User: How can a nanobody grip a helical surface where greasy and aromatic side chains lie among charges of both signs? The target is a tetratricopeptide repeat protein from Helicobacter pullorum.

Target sequence: MNNAWGCAILGRAPTTKDEEANNFFEKAYNLASNLDTNDAWNYAALGFLYEFGKVVERDNDKSYRFFLKACSLDNAMGCYMAGKSFISYFDPSDDDYKKASIFFQTACDLGNAEGCERLGS

Starting nanobody: QVQLQESGGGLEQPGGSLRLSCATSGVTGTIIALGWYRQAPGKQRELVATFVGRTRKLYADFVEGRFTISRDNAKNTVYLQMNGLRPEDTAVYYCHAWILDNSGPYADDYWGQGTQVTVSS

This is the structural model for those sequences.
């Protein structure tokens, strides 16, 4: 597995042992951080690692920024996760829901099933 | 620093057409969304059409296929082609950008000053 997102997902798999999971997370971080590239999946991987505090300390603001960058490069997962961030805070405003809806629609159009589900409910 | 400059508004008949343009300048971050909102007298500002990321286009339901958003990256310009105009399309149309600047954790909204579109009844 030589892509950052794939390694991040393998590290989170329920059947992955802790030592193996840490190895996958470190590989994901090294692959994604080795970038001046505009590879959207590398931004999505970084967003994931900061969300869960893997290899790096948890930082929701950095996670959000990385998911937005992934979305700006047409990554469906990035758009979906950015949409979720608008409604994860205490007492989201009407504007927060409107922004989330834009991102969920974009994620859905790009093929993310969870984005479609957030719109259809 | 960021500037959005609209043009192309005016008075039209029902069924007529207008093309709005928005020139963008001074952007030093990542554009997350770029498009058009409108505000009719006594109403809240509402989305008309926007790019999200590089290629995805979103349209409000009321557009019903009548408007087309496009962009020319060489000219840093986004367009709204408005066909089949109706009296209820009468509003001030605002260019909008949602930009994640390089230094902060948050994306900010940027607005033009607006261009009036009036469709006679």
């Amino acid at each position: 597995m030589n892509n950052a997102w794939g390694c991040a997902i393998l590290g989170r798999a329920p059947t992955t042992k802790d030592e193996e999971a840490n190895n996958f997370f470190e590989k994901a971080y090294n692959l994604a951080s080795n970038l001046d590239t505009n590879d959207a999946w590398n931004y999505a991987a970084l967003g994931f690692l900061y969300e869960f505090g893997k290899v790096v300390e948890r930082d929701n603001d950095k996670s959000y920024r990385f998911f937005l960058k992934a979305c700006s490069l047409d990554n469906a997962m990035g758009c979906y996760m950015a949409g979720k961030s608008f409604i994860s805070y205490f007492d989201p405003s009407d504007d927060d829901y409107k922004k989330a809806s834009i991102f969920f629609q974009t994620a859905c159009d790009l093929g993310n099933a969870e984005g479609c589900e957030r719109l259809g409910s | 620093q960021v500037q959005l400059q609209e043009s192309g508004g005016g008075l039209e008949q029902p069924g007529g057409s207008l093309r709005l343009s928005c020139a963008t300048s001074g952007v030093t971050g990542t554009i997350i969304a770029l498009g058009w909102y409108r505000q009719a007298p006594g109403k809240q500002r509402e989305l008309v059409a926007t790019f999200v990321g590089r290629t995805r286009k979103l349209y409000a339901d009321f557009v019903e296929g009548r408007f087309t958003i496009s962009r020319d990256n060489a000219k840093n310009t986004v367009y709204l082609q408005m066909n089949g105009l109706r009296p209820e399309d009468t509003a001030v149309y605002y260019c909008h950008a949602w930009i994640l600047d390089n230094s902060g954790p948050y994306a900010d909204d940027y607005w033009g000053q607006g261009t009036q579109v009036t469709v006679s009844s």

Model: It must cover the nonpolar patches while leaving polar groups partners or water. Nothing here was made or tested; structures and outcomes alike are computed. Numbering is sequential along each chain. Replacements are always in the binder, and each design builds on the incumbent, the best so far.

User: What do Ile32 to Ala and Arg54 to Lys do to binding?

Model: Predicted binding falls sharply. In CDR1, Ile32 rests on target Leu68 and Phe103; in CDR2, Arg54 hydrogen-bonds through backbone to target Ser72 and Asp74. The variant has no reliable pose. Alanine may cover too little, but the replacements cannot be separated.

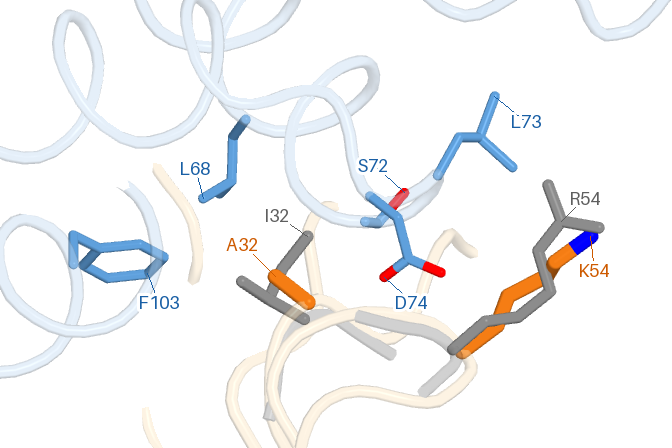
Ile32 to Ala and Arg54 to Lys near target Leu68, Phe103 and Asp74, with old side chains gray, new ones orange and target residues blue. These views use one predicted model apiece and draw its polar contacts as dashes; the discussion ignores those that don't recur across predictions.

User: How would binding shift with Arg54 to Glu and Trp98 to Tyr?

Model: It would probably strengthen greatly, making this the incumbent. In CDR3, Tyr98 keeps tryptophan's contacts with target Phe86, Lys99 and Phe103 and adds a hydrogen bond to Tyr64, a plausible source of the gain. Glu54 retains the backbone bonds despite nearing the like-charged Asp74. Binder Gln44 and Asn102 also gain bonds to target Lys98 and Arg65, respectively.

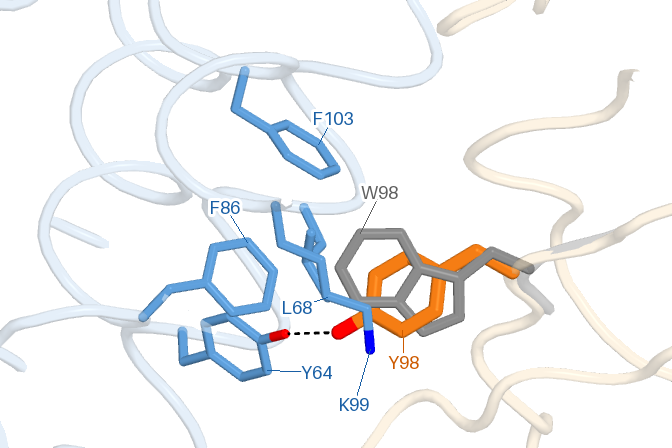
Trp98 to Tyr among target Tyr64, Phe86, Lys99 and Phe103.

User: Would Ile31 to Leu with Ala107 to Ile be preferred?

Model: No, the incumbent is predicted to bind far better. Ile31 only grazes target Ser72, and Ala107 target Tyr64 and Leu68. No dependable pose emerges; perhaps isoleucine crowds position 107.

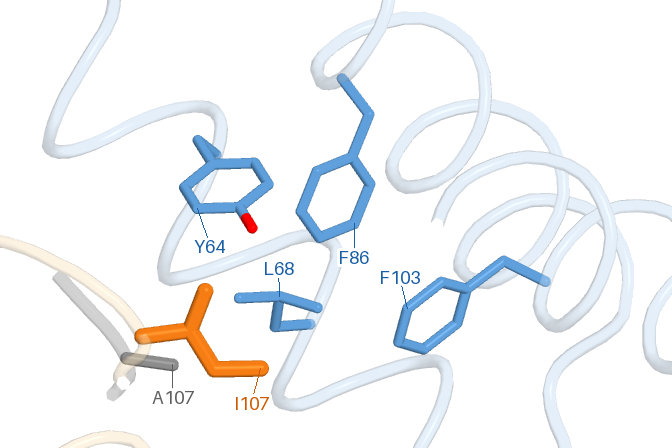
Ala107 to Ile near target Tyr64 and Leu68.

User: Do Arg56 to Glu and Leu58 to Gly undermine the incumbent?

Model: Yes, predicted binding weakens. In CDR2, Glu56 still meets target Thr106 and Leu110 but brings negative charge near target Asp109. Glycine gives up leucine's contacts with target Ile102, Gln105 and Thr106. Repulsion and lost packing could both contribute.

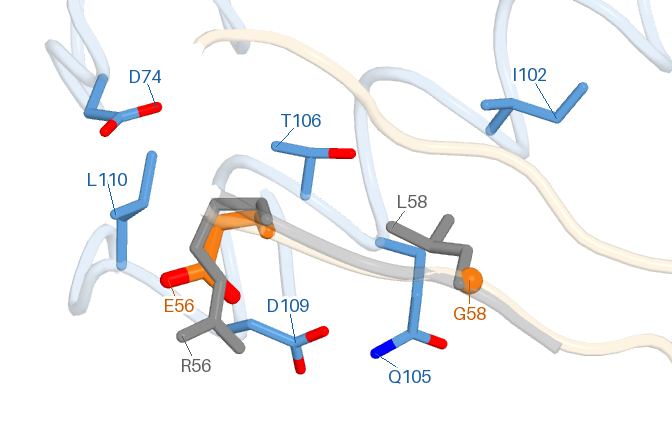
Arg56 to Glu and Leu58 to Gly opposite target Ile102, Gln105, Thr106 and Asp109.

User: Following Gly104 to Glu and Tyr106 to His, how does the binder compare?

Model: It is predicted to bind comparably, so the incumbent stays. Position 104 bonds to target Arg65 through backbone, which glutamate can also supply. His106 packs less than tyrosine but preserves the hydrogen bond to target Asp61.

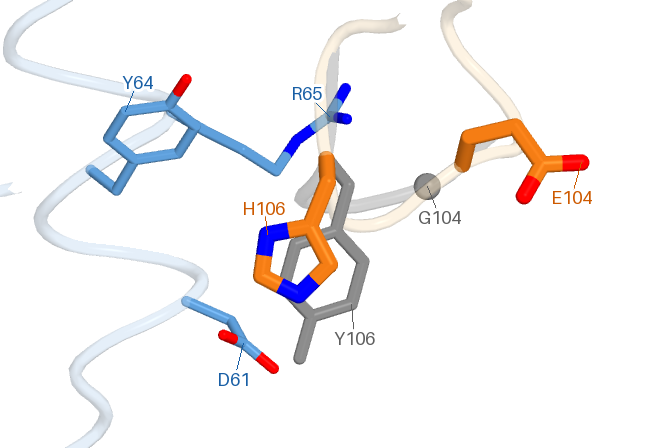
Gly104 to Glu and Tyr106 to His beside target Asp61 and Arg65.

User: What is the impact of Tyr106 to Leu and Ala107 to Leu?

Model: Modelled binding drops steeply. The leucines add packing, 106 on target Tyr64 and Arg65, and 107 on Tyr64, Leu68 and Phe86. But the bond to target Asp61 goes, and binder Tyr98 loses its Tyr64 bond and Phe86 contact. The new packing seems to displace better interactions.

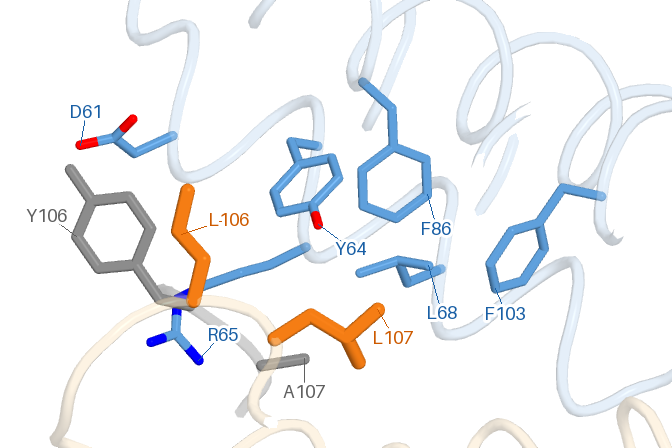
Tyr106 to Leu and Ala107 to Leu near target Asp61, Tyr64 and Phe86.

User: How would Leu100 to Tyr and Tyr106 to Phe shift binding?

Model: It would likely weaken greatly, with no settled pose. Leu100 lies against target Arg65, Leu68 and Lys69, where a ring may fit poorly, and phenylalanine lacks the hydroxyl for bonding to target Asp61.

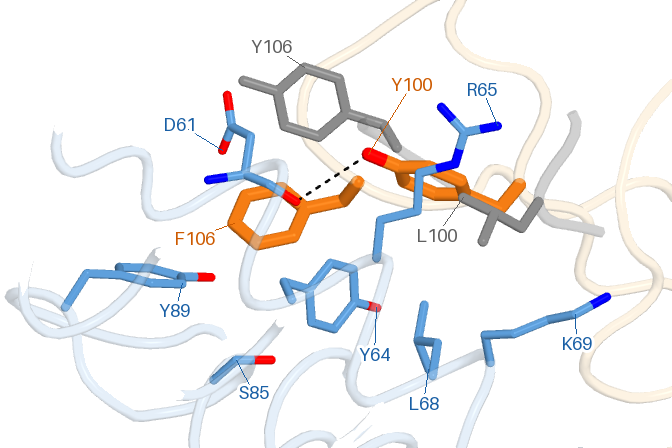
Leu100 to Tyr and Tyr106 to Phe near target Asp61, Arg65, Leu68 and Lys69.

User: Is Thr55 to Lys with Gly104 to His preferable?

Model: No, the predictions favor the incumbent. Thr55 hydrogen-bonds to and nestles against target Asp74; lysine, despite its complementary charge, hardly reaches it. His104 keeps the backbone bond to target Arg65, but binder Asn102 and Pro105 lose contacts. A short hydroxyl side chain may suit Asp74 better.

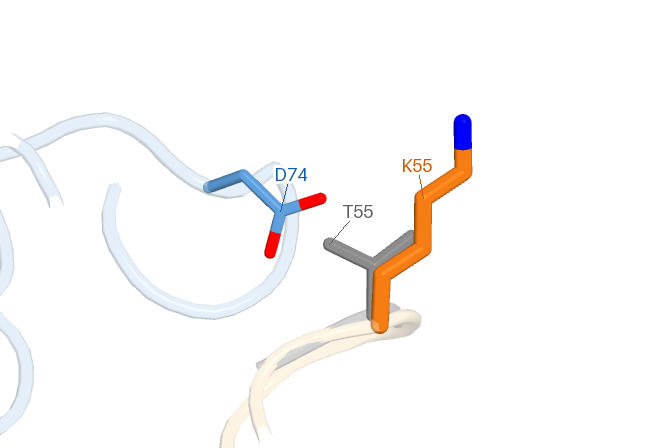
Thr55 to Lys beside target Asp74.

User: Do Arg56 to Val and Leu58 to Val undermine the incumbent?

Model: No, predicted binding improves, and this becomes the incumbent. Val56 keeps target Thr106 and Leu110 and adds target Asp109, while Val58 retains only Gln105. Compact side chains may sit more easily against this helix. Yet other contacts vanish, including binder Glu54's bond to target Ser72, so contacts explain the gain only partly.

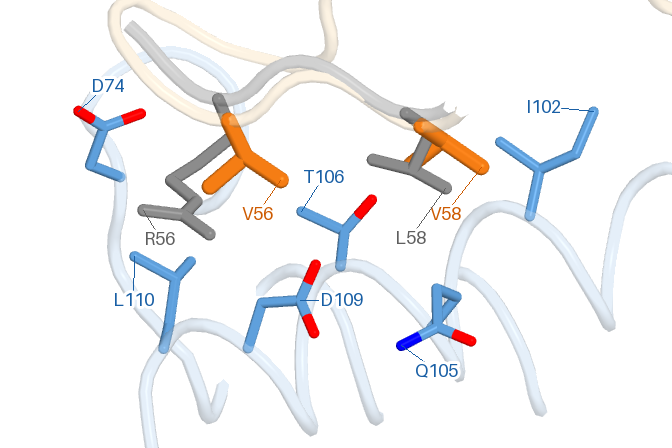
Arg56 to Val and Leu58 to Val along target Gln105, Thr106, Asp109 and Leu110.

User: How does the binder compare after Thr30 to Ile and Val56 to Arg?

Model: It is predicted to bind worse. Ile30 packs against target Lys69, which threonine only brushed, but Arg56 loses valine's contact with target Asp109. That fits a preference for valine, without isolating it.

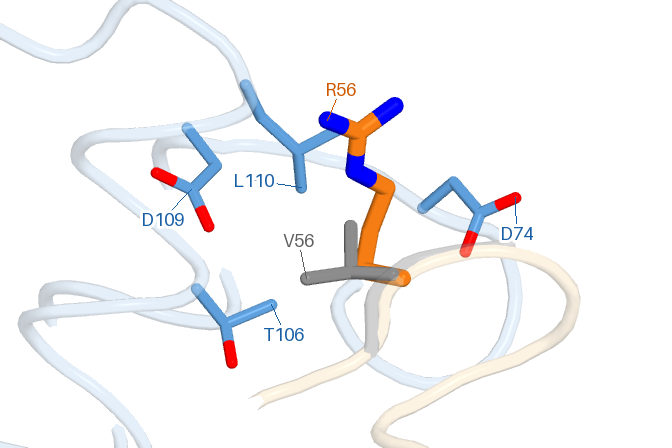
Val56 to Arg near target Thr106, Asp109 and Leu110.

User: What effect do Leu100 to Trp and Pro105 to Asp have?

Model: Predicted binding decreases greatly. Trp100 keeps target Arg65 but loses Leu68 and Lys69. Asp105 preserves proline's backbone bond to Arg65, while binder Tyr106 leaves target Asp61. A bulky ring or the loss of proline's rigidity may reshape CDR3.

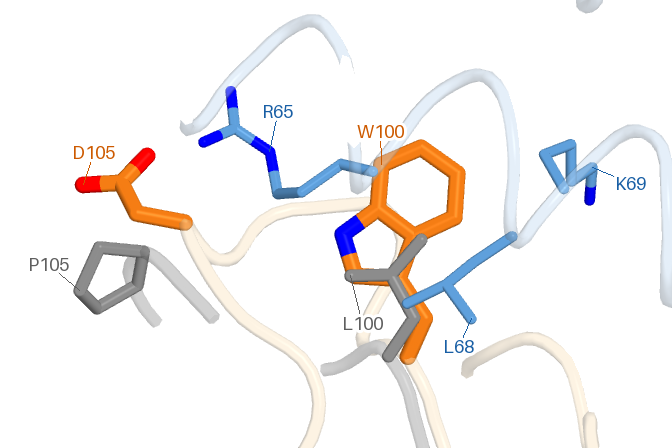
Leu100 to Trp and Pro105 to Asp beside target Arg65, Leu68 and Lys69.

User: How would binding respond to Glu54 to Arg and Val58 to Leu?

Model: It would probably not shift, so the incumbent stays. Arg54 keeps the backbone bond to target Asp74 and removes the like-charge pairing. Leu58 regains target Ile102, while binder Val56 loses target Asp109. Unless effects cancel, charge at 54 matters little.

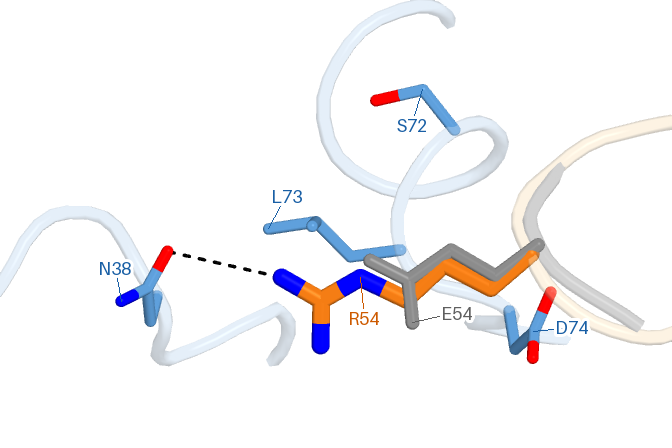
Glu54 to Arg near target Ser72 and Asp74.

User: Would Thr50 to Tyr with Leu100 to Lys be preferred?

Model: No, the incumbent is expected to bind far better, and the variant finds no convincing pose. Thr50 just skims target Ile102, where tyrosine may not fit. Lysine would put positive charge between target Arg65 and Lys69, where leucine packs.

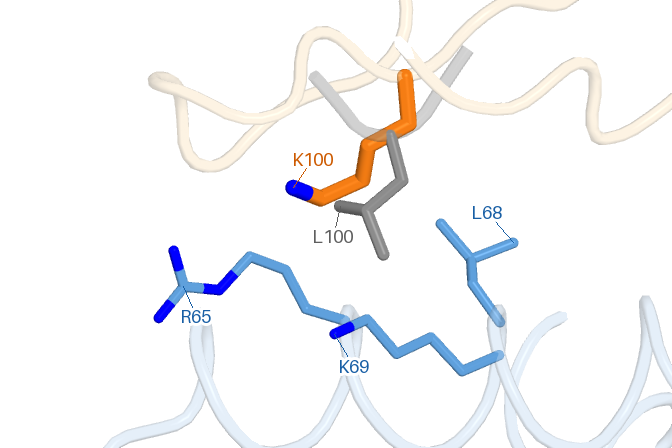
Leu100 to Lys near target Arg65, Leu68 and Lys69.

User: Do Tyr98 to Arg and Gly104 to Ser undermine the incumbent?

Model: Yes, severely in the prediction. Arg98 keeps target Phe86 but loses the Tyr64 bond and packing on Leu68, Lys99 and Phe103, and its charge approaches Lys99. Ser104 preserves the backbone bond to target Arg65, making arginine the likelier cause.

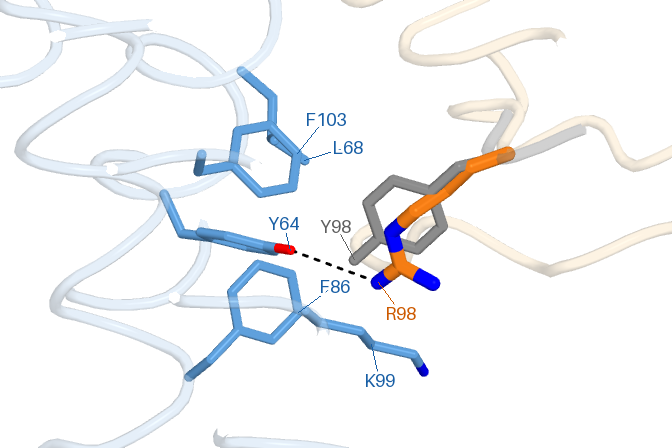
Tyr98 to Arg among target Tyr64, Phe86, Lys99 and Phe103.

User: Following Gly53 to Tyr and Lys57 to Gln, how does binding compare?

Model: It is predicted to be far worse, with no trustworthy pose. Gly53 lightly touches target Cys71, Ser72 and Asp74, as Lys57 does target Asp109. The CDR2 turn may need glycine's small size or flexibility.

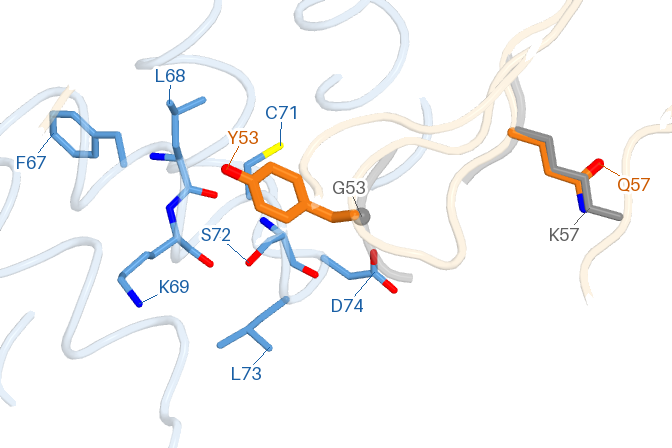
Gly53 to Tyr and Lys57 to Gln, laid onto the incumbent's pose, with target Cys71, Ser72 and Asp74.

User: What is the impact of Ile32 to Val and Val52 to Ser?

Model: Predicted binding is about the same, and the incumbent stays. Val32 still covers target Leu68 and Phe103. Ser52 trades valine's Phe103 contact for a hydrogen bond to target Thr106, apparently an even exchange.

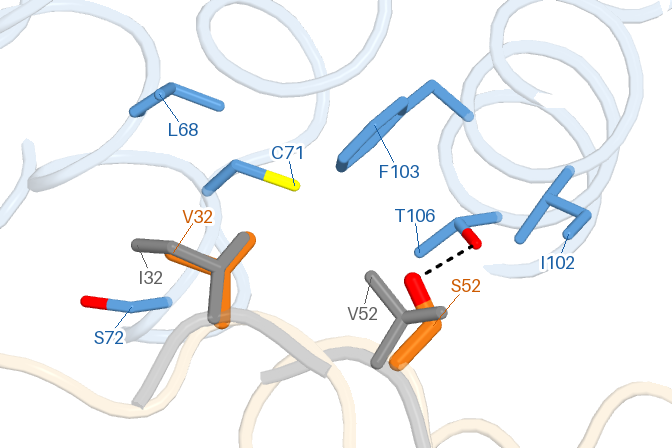
Ile32 to Val and Val52 to Ser near target Leu68, Phe103 and Thr106.

User: How would Val58 to Leu and Tyr98 to Trp shift binding?

Model: It would likely weaken greatly. Leu58 adds target Ile102, but Trp98 loses the bond to target Tyr64 and contact with Leu68. Binder Leu47 and Val52 also slip off target Ile102 and Phe103, respectively. Leu58 was tolerated alongside Arg54, so losing tyrosine is the likelier cause.

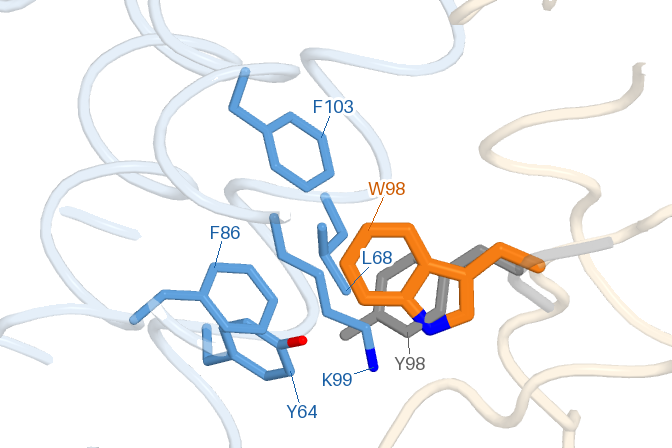
Tyr98 to Trp among target Tyr64, Leu68, Phe86 and Phe103.

User: Which design is best overall?

Model: The one with Glu54, Val56, Val58 and Tyr98, predicted to bind far better than the start: QVQLQESGGGLEQPGGSLRLSCATSGVTGTIIALGWYRQAPGKQRELVATFVGETVKVYADFVEGRFTISRDNAKNTVYLQMNGLRPEDTAVYYCHAYILDNSGPYADDYWGQGTQVTVSS

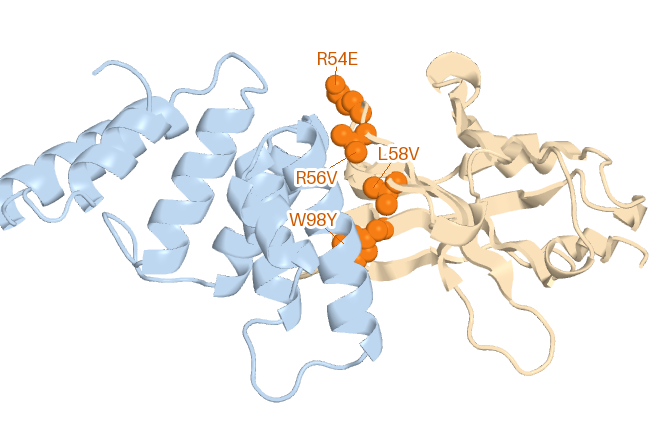
The final complex, target pale blue and binder pale orange, with side chains that differ from the start as orange spheres.

User: What does this target want from a binder?

Model: Since replacements came in pairs, individual preferences are inferences. The predictions favor tyrosine at binder position 98, bonding to target Tyr64 amid Leu68, Phe86, Lys99 and Phe103. They favor leucine at 100, a branched aliphatic at 32 over target Leu68 and Phe103, and hydrogen-bonding side chains at 55 for target Asp74 and at 106 for target Asp61, such as threonine and tyrosine respectively. Valine suits 56, while 58 takes valine or leucine.

The favored design also pairs binder Asp109 with target Lys99, and its framework Gln44 and Leu47 meet target Lys98 and Ile102. Binder positions 54 and 104 bond through backbone and appear more tolerant. The predictions disfavor positive charge or tryptophan at 98, rings or lysine at 100, acid at 56, and added bulk at 53 or 107.